Mutating a nanobody against 7,8-dihydroneopterin aldolase

The target is 7,8-dihydroneopterin aldolase from Alphaproteobacteria.

Target sequence: MAITRIFIRNLELLARIGIHGHEQGMPQPVRINVDLEAEASPRQDSVEEVVDYETIANGIRDIIADGHINLAETLAERIAAKCLADARVSKARIRVEKLHALQGAEAAGVEIERP

Starting nanobody, numbered sequentially along the chain: QVQLVESGGGSVQAGGSLRLSCAASGNTDSIILVGWFRQAPGKEREGVAALDTLFGNPYYADSVKGRFTVSLDNAKNTVYLQMNSLKPEDTALYYCAATSNLGPGGILSAESYDYWGQGTQVTVSA

The predicted pose of the binder on its target:
Amino acid sequence: MAITRIFIRNLELLARIGIHGHEQGMPQPVRINVDLEAEASPRQDSVEEVVDYETIANGIRDIIADGHINLAETLAERIAAKCLADARVSKARIRVEKLHALQGAEAAGVEIERP
Amino acid sequence: QVQLVESGGGSVQAGGSLRLSCAASGNTDSIILVGWFRQAPGKEREGVAALDTLFGNPYYADSVKGRFTVSLDNAKNTVYLQMNSLKPEDTALYYCAATSNLGPGGILSAESYDYWGQGTQVTVSA
């Protein structure tokens, strides 16, 4: 089976994320990377025939808009679940980076792969 | 303090377009979200669209996705709402809002916003 990789690189958003008191109500910059594997579909030049990265990006924005999330792992899981809801997607790798979480580091975060 | 002044409202026939503007002044450096809300007669104020000021991520209510576009001109401290394919149901008083912090609600919840304009009327006739 031919596999197409669809990806989003370095989507930066303001997210309410974290468990510490100073993080409550104060959005932080996060950086998100998405890598999906899906069945190749070369039959038509149509957005309906492919996994649409704009739809994925808007889904990420919807998750973040909904409210506060305590853990970077939780955000990553929700993004992966949303991506895998498309039956054409067989694998999702999601990386969530908190850009201001660790003094002296460019970022700290998690990366998950599902299934 | 932040002051917000809306403009660009008016009357238009269904299927038409309008662009709203919101000029911001005062201590705007701390503003992280700007947005548009609307209130029709007899209804509660609802979020329409919002934009983060750092990365430019837009957020839309389902009822306007694909028809409305929010944008920011940093040089003019002005937020725009481009409204296309207008419907009679879009008739409302439209408010610009801004915040330096988020309250308990979501990005499109009025309770999350600290500063409000006076509103500009949009009327869409059948």
């Amino acid at each position: 089976m031919a596999i197409t990789r669809i990806f989003i690189r370095n989507l930066e958003l303001l997210a309410r994320i974290g468990i510490h008191g100073h993080e409550q109500g104060m959005p932080q910059p996060v950086r998100i990377n998405v890598d999906l594997e899906a069945e190749a579909s070369p039959r038509q030049d149509s957005v309906e025939e492919v996994v649409d990265y704009e739809t994925i990006a808007n889904g990420i924005r919807d998750i973040i808009a909904d409210g506060h999330i305590n853990l970077a792992e939780t955000l990553a899981e929700r993004i992966a679940a949303k991506c895998l809801a498309d039956a054409r997607v067989s694998k999702a790798r999601i990386r969530v980076e908190k850009l201001h979480a660790l003094q002296g580091a460019e970022a700290a975060g998690v990366e998950i792969e599902r299934p | 303090q932040v002051q917000l002044v809306e403009s660009g409202g008016g009357s238009v026939q269904a299927g038409g377009s309008l662009r709203l503007s919101c000029a911001a002044s005062g201590n705007t450096d701390s503003i992280i979200l700007v947005g548009w809300f609307r209130q029709a007669p007899g209804k509660e104020r609802e979020g329409v669209a919002a934009l983060d000021t750092l990365f430019g991520n837009p957020y839309y209510a389902d009822s306007v996705k694909g028809r409305f576009t929010v944008s920011l001109d940093n040089a003019k401290n002005t937020v725009y709402l481009q409204m296309n394919s207008l419907k009679p149901e879009d008739t409302a008083l439209y408010y610009c809002a801004a915040t330096s912090n988020l309250g308990p609600g979501g990005i499109l919840s009025a309770e999350s916003y600290d500063y409000w304009g006076q509103g500009t009327q949009v009327t869409v006739s059948a």

Nothing here has been assayed, so every structure and every effect on binding is a computed prediction.

With N101H in CDR3, the nanobody is predicted to bind about as strongly as before. The asparagine only grazes the target's G25 and M26. Histidine rests against M26, but the backbone hydrogen bond between binder L102 and target G25 disappears, so the two changes may offset each other. The starting design remains the current lead.

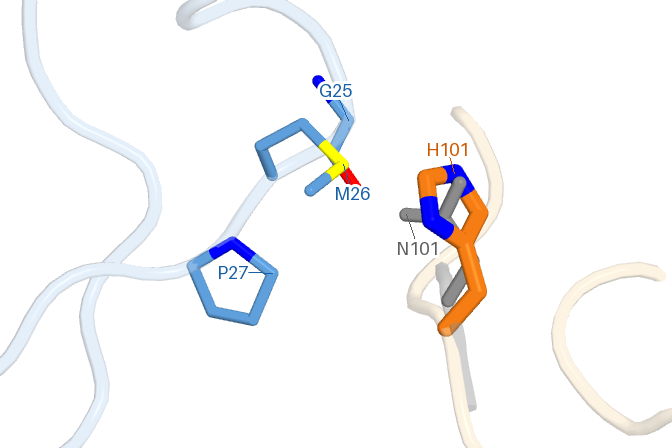
N101H beside target G25, M26 and P27, with the old side chain gray, the new one orange and target residues blue. Throughout, dashed lines are the polar contacts of just the one model drawn; a bond that most other predictions lack is treated as absent in the text.

The predicted outcome of D52M in CDR2 is a large loss. The aspartate sits against target L14, and methionine might seem a better partner for a leucine, yet the model cannot place this variant reliably on the target. The contacts don't explain why, though a short polar side chain may help shape the loop. D52 stays.

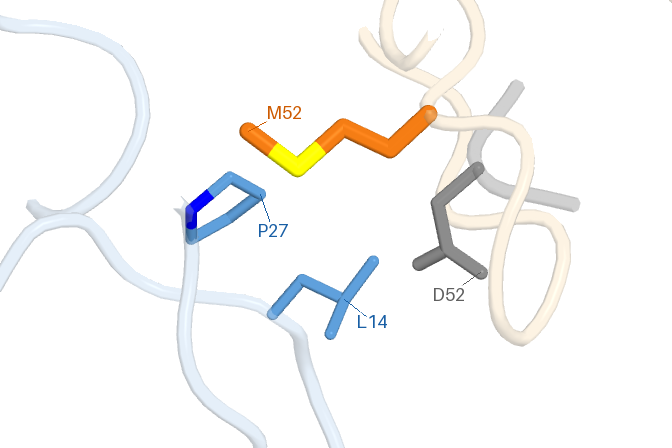
D52M with target L14 and P27.

For L54V, also in CDR2, the computed effect on complex formation is a gain. Both leucine and valine lie against target L14, and binder L102 loses its backbone hydrogen bond to target G25, so the contacts offer no clear reason. Perhaps the compact valine fits more comfortably. This variant becomes the current lead.

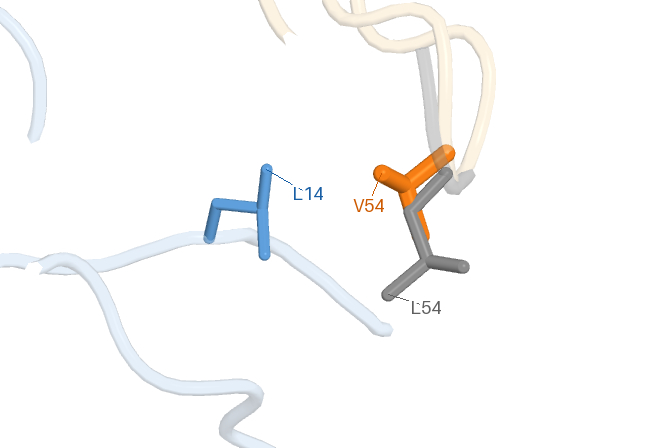
L54V next to target L14.

Following P58V, the binder is expected to bind more weakly. The CDR2 proline lies against R61 on the target's helix, which valine hardly reaches. Proline also restricts the backbone, so the mutation probably costs some loop rigidity along with the contact. P58 is kept.

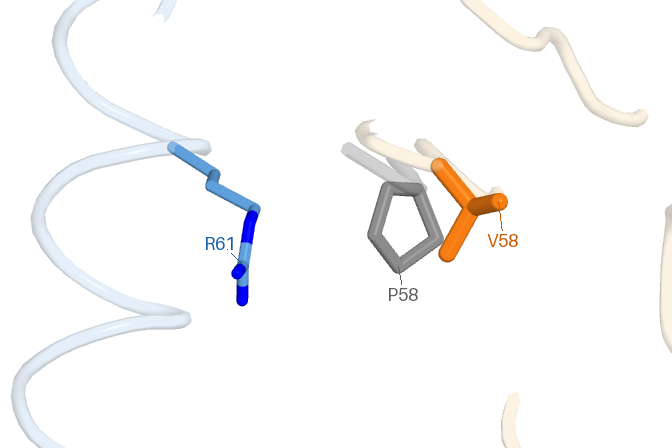
P58V next to target R61.

Y59K brings a large loss in predicted engagement. This CDR2 tyrosine covers R61 and A65 on the target's helix, and with lysine no dependable binding arrangement emerges. A flexible chain is likely a poor substitute for the broad ring, and its positive charge would sit near the arginine. The lead keeps its tyrosine.

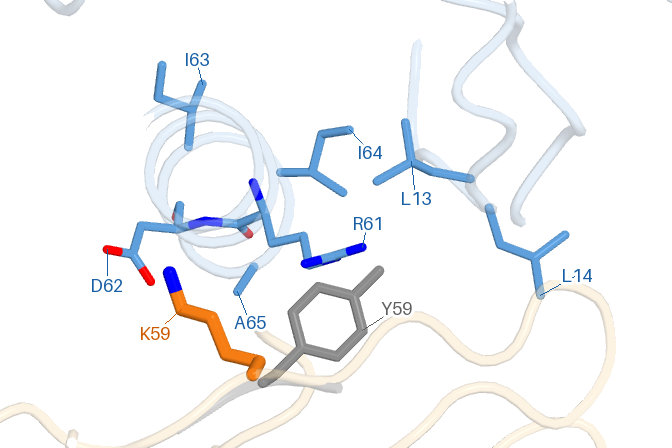
Y59K laid onto the earlier design's pose, with target L13, L14 and the stretch from R61 to A65.

The modelled consequence of G106Q in CDR3 is an improvement. Glycine has only marginal contact with target R16, A65 and D66, whereas glutamine extends to lie against D66. An amide suits an acidic neighbor because it can donate a hydrogen bond without bringing a like charge. Q106 joins V54 in the current lead.

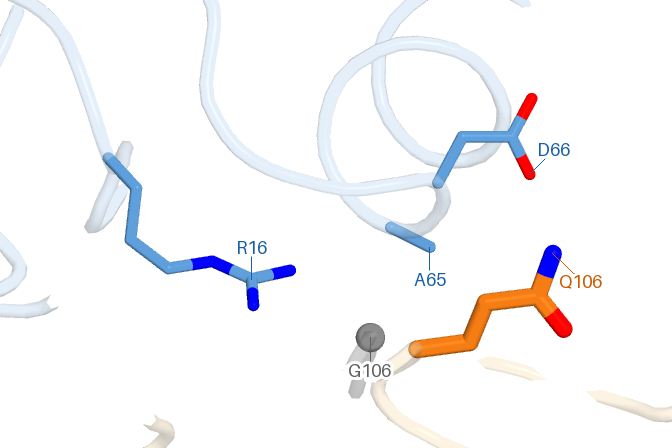
G106Q among target R16, A65 and D66.

After N101S, predicted binding is about where it was. The asparagine skims target G25, M26 and P27, and serine makes no consistent contact at all. Since both a larger and a smaller residue make little difference, this side chain appears to contribute little. N101 stays.

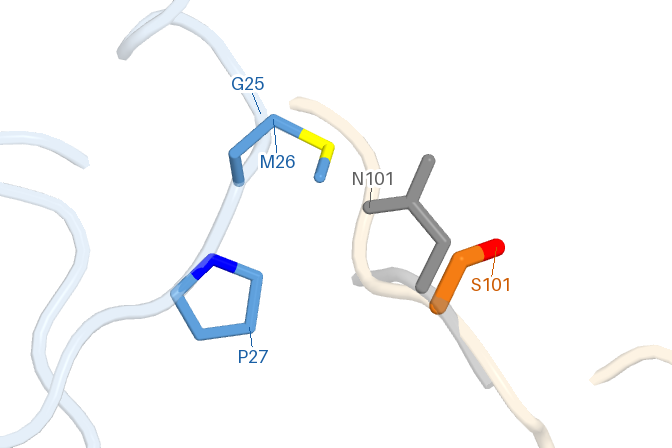
N101S near target G25, M26 and P27.

The outcome of Y59Q is a steep drop in predicted binding. Glutamine replaces the ring that covers target R61 and A65, and the model again finds no convincing complex. Glutamine is neutral, so charge repulsion cannot be the whole story at this position. The missing aromatic surface is the likelier common cause, and Y59 is retained.

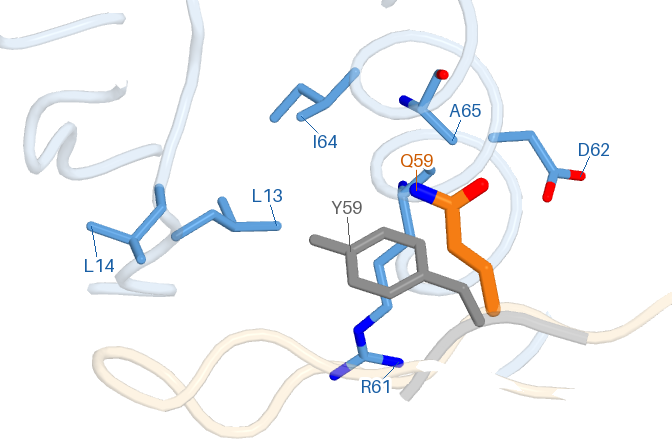
Y59Q laid onto the earlier design's pose, with target L13, L14, R61, D62, I64 and A65.

For G105I in CDR3, the computed result is a large loss. The glycine hydrogen bonds to target R16 through its backbone, while the isoleucine variant has no well-defined position on the target. Glycine permits close approach and backbone angles that a branched residue resists, and either could matter here. The mutation is dropped.

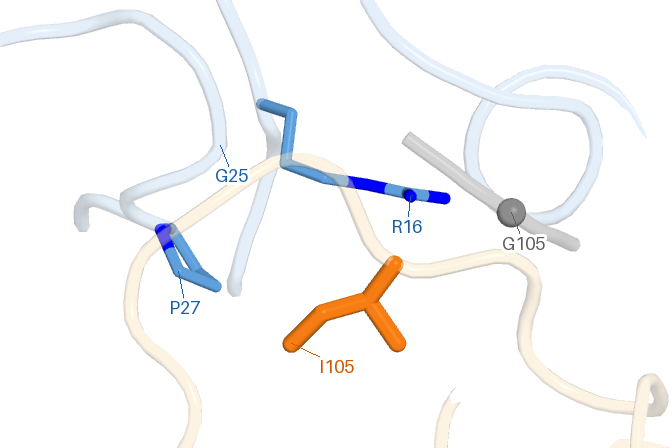
G105I laid onto the earlier design's pose, with target R16, G25 and P27.

With F55V, the binder is predicted to bind far more weakly. This CDR2 phenylalanine spreads across the target's strand residues E12, L13, L14 and P29, and with valine the model cannot settle on a complex. Valine is hydrophobic too, but presumably cannot span that surface. F55 remains.

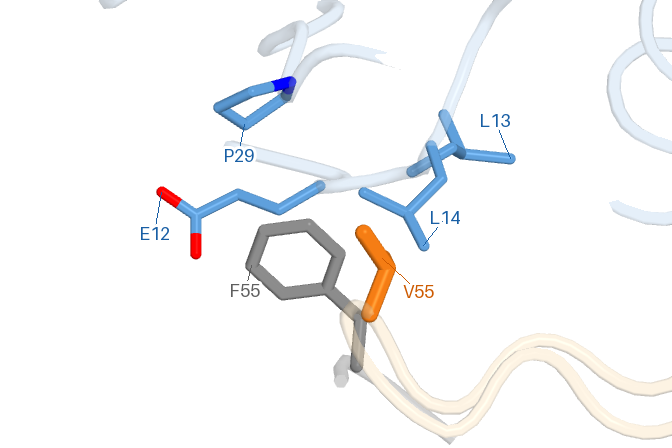
F55V laid onto the earlier design's pose, with target E12, L13, L14 and P29.

I107L in CDR3 improves predicted engagement. Like isoleucine, leucine touches target A65 and forms a backbone hydrogen bond with it, but it also reaches target R16. Nearby, binder P104 now rests on target G25 and makes a backbone hydrogen bond with target H68. Moving the side chain's branch outward seems to seat the whole loop better. The current lead now carries V54, Q106 and L107.

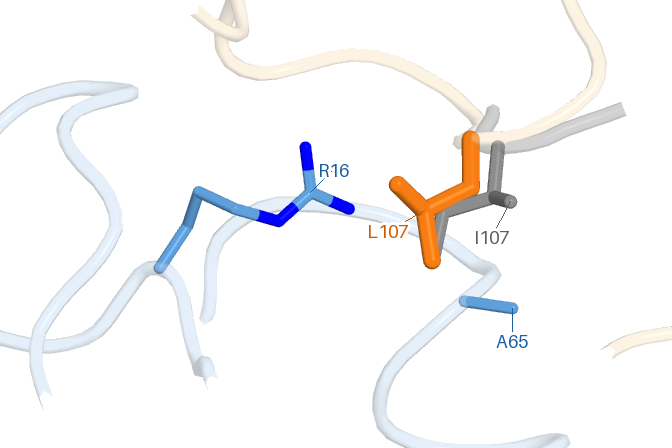
I107L with target R16 and A65.

The modelled effect of I32A in CDR1 is a large loss. Isoleucine leans on target P27, while alanine only brushes P27 and L14. Binder P104 also loses its contact with target G25. Trimming the side chain probably leaves a gap against the proline ring and may loosen CDR3 as well. I32 is kept.

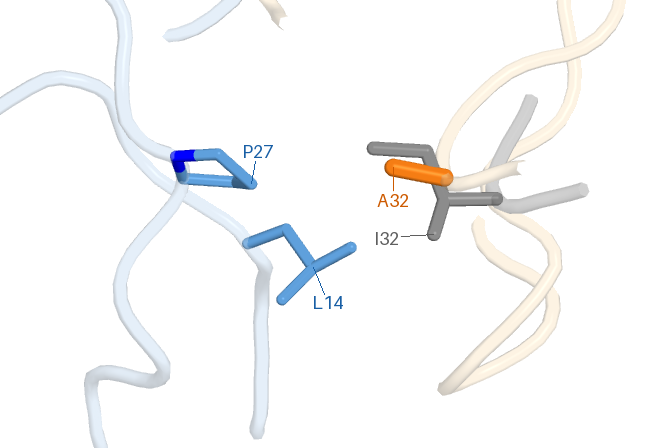
I32A near target L14 and P27.

Following L102F in CDR3, the binder is expected to bind about as well as the lead. Phenylalanine keeps leucine's contacts with target R16 and P27 and adds L14. Binder D52 regains a contact with target L14 that had lapsed in the lead, and binder G103 forms a backbone hydrogen bond with target G25. Extra contacts evidently need not mean a better design, and L102 stays.

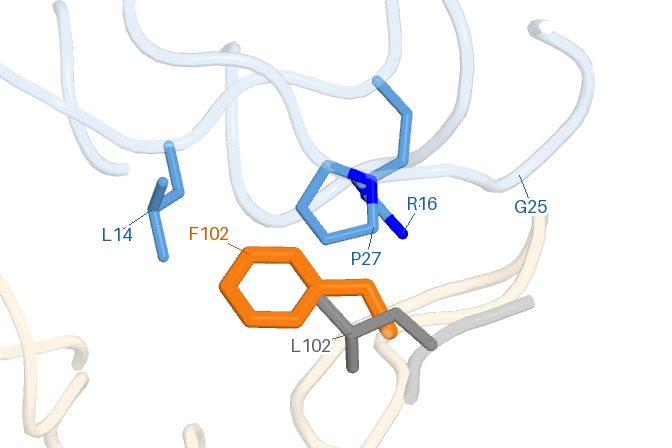
L102F among target L14, R16, G25 and P27.

The predicted outcome of F55L is a large loss. Leucine is closer in size than valine to the phenylalanine covering target E12, L13, L14 and P29, but it too yields no trustworthy complex. Together the two variants suggest that this patch needs the reach or flat face of a ring. The lead is unchanged.

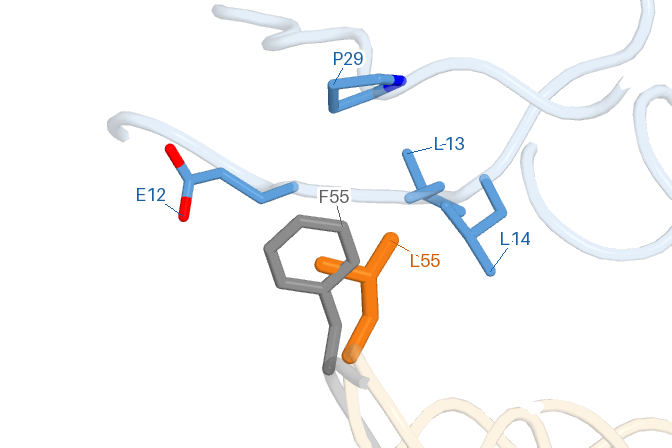
F55L laid onto the earlier design's pose, with target E12, L13, L14 and P29.

For Q106G, which restores the original residue, the computed consequence is a large loss. In the current lead the glutamine both touches target D66 and hydrogen bonds to it, while glycine only skirts R16, A65 and D66. Binder P104 loses its hold on target G25 and H68, although binder D52 picks up target L14. The glutamine may therefore support the loop arrangement that appeared with L107, and it stays.

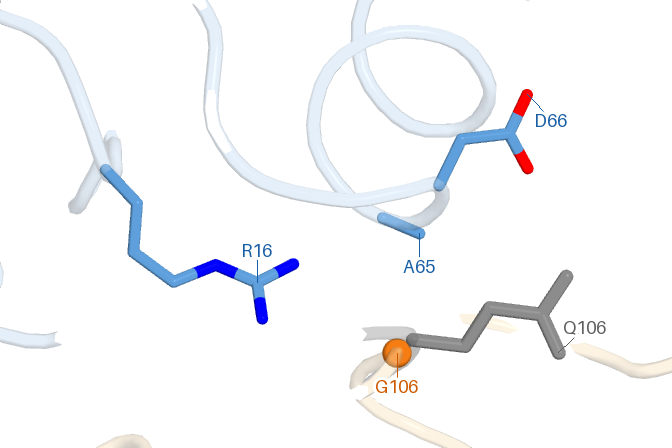
Q106G with target R16, A65 and D66.

With N57T in CDR2, predicted binding is much weaker. Asparagine bridges the target's strand and helix, hydrogen bonding to the E12 backbone and to R61 while touching L13 and R61. Threonine keeps only the nonbonded contact with R61, and a regained contact between binder D52 and target L14 does not compensate. The hydroxyl apparently cannot match the amide's reach and its ability to donate and accept through separate atoms. N57 is retained.

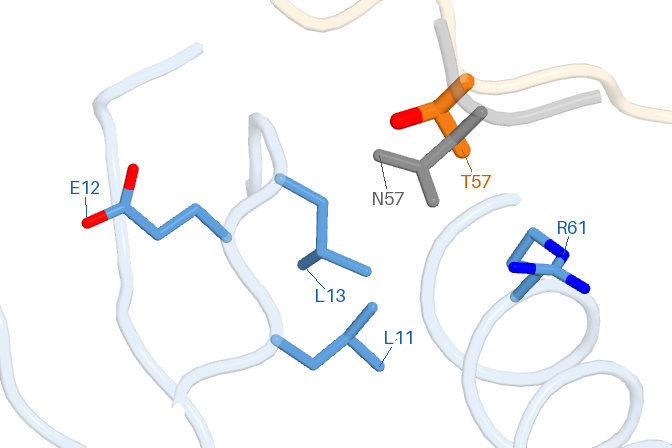
N57T with target L11, E12, L13 and R61.

The outcome of L102P and P104K, made together in CDR3, is a predicted improvement. P102 keeps leucine's contact with target P27 but gives up R16. K104 trades proline's contact with target G25 for contacts with Q24 and H68, adds a hydrogen bond to Q24, and preserves the backbone bond with H68. Binder G103 gains a backbone bond to target G25, and binder D52 touches target L14 again. The long lysine suits this polar loop surface and the new proline may stiffen CDR3, but neither was tried alone, so the credit belongs to the pair. Both are carried forward.

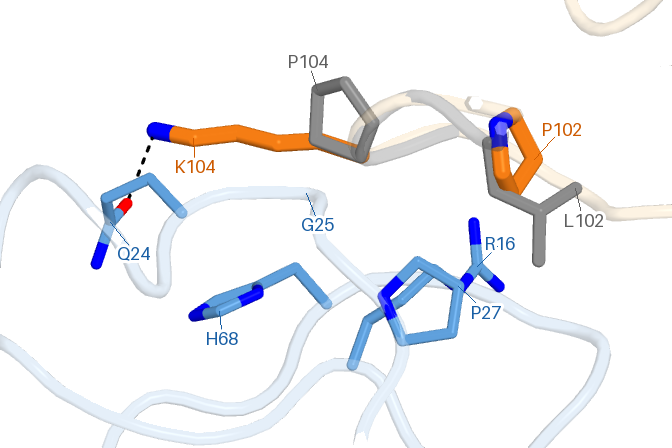
L102P and P104K with target R16, Q24, G25, P27 and H68.

That variant is the best overall. It combines L54V, L102P, P104K, G106Q and I107L, and is predicted to bind far better than the starting design, with a confidently modelled interface.

Final sequence: QVQLVESGGGSVQAGGSLRLSCAASGNTDSIILVGWFRQAPGKEREGVAALDTVFGNPYYADSVKGRFTVSLDNAKNTVYLQMNSLKPEDTALYYCAATSNPGKGQLLSAESYDYWGQGTQVTVSA

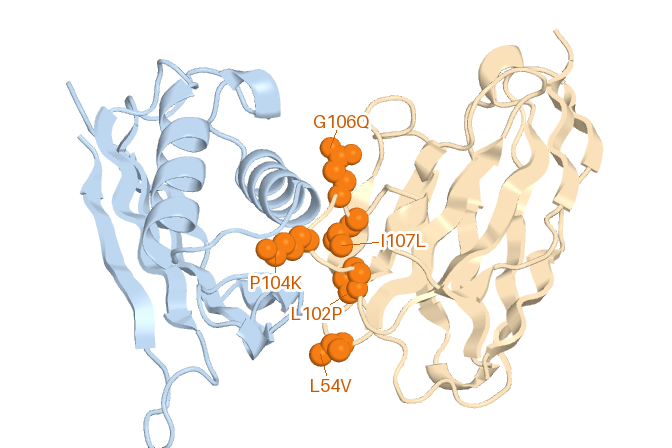
The whole final complex, with the target pale blue, the binder pale orange and side chains that differ from the start as orange spheres.

On the CDR2 side, the predictions favor aromatic rings at binder positions 55 and 59, with F55 over the target's strands and Y59 against its helix. Between them they favor the amide of N57, linking target E12 and R61, and proline at 58. Beside target L14, the compact D52 and V54 do best among the residues tried. In CDR1, target P27 seems to need a substantial hydrophobic partner such as I32. The framework's K65 also forms a salt bridge with target D62, though its importance is untested.

In CDR3, the predictions favor a loop that hydrogen bonds through its backbone to target R16, G25, A65 and H68. That means keeping glycine at binder position 105, with glutamine at 106 for target D66 and leucine at 107 for target R16 and A65, plus P102 and K104 as a pair. Position 101 is tolerant, and phenylalanine at 102 offers no clear benefit. The predictions argue against removing either aromatic ring, shrinking binder positions 32 or 106, replacing the amide at 57, or putting bulky hydrophobic side chains at 52 or 105.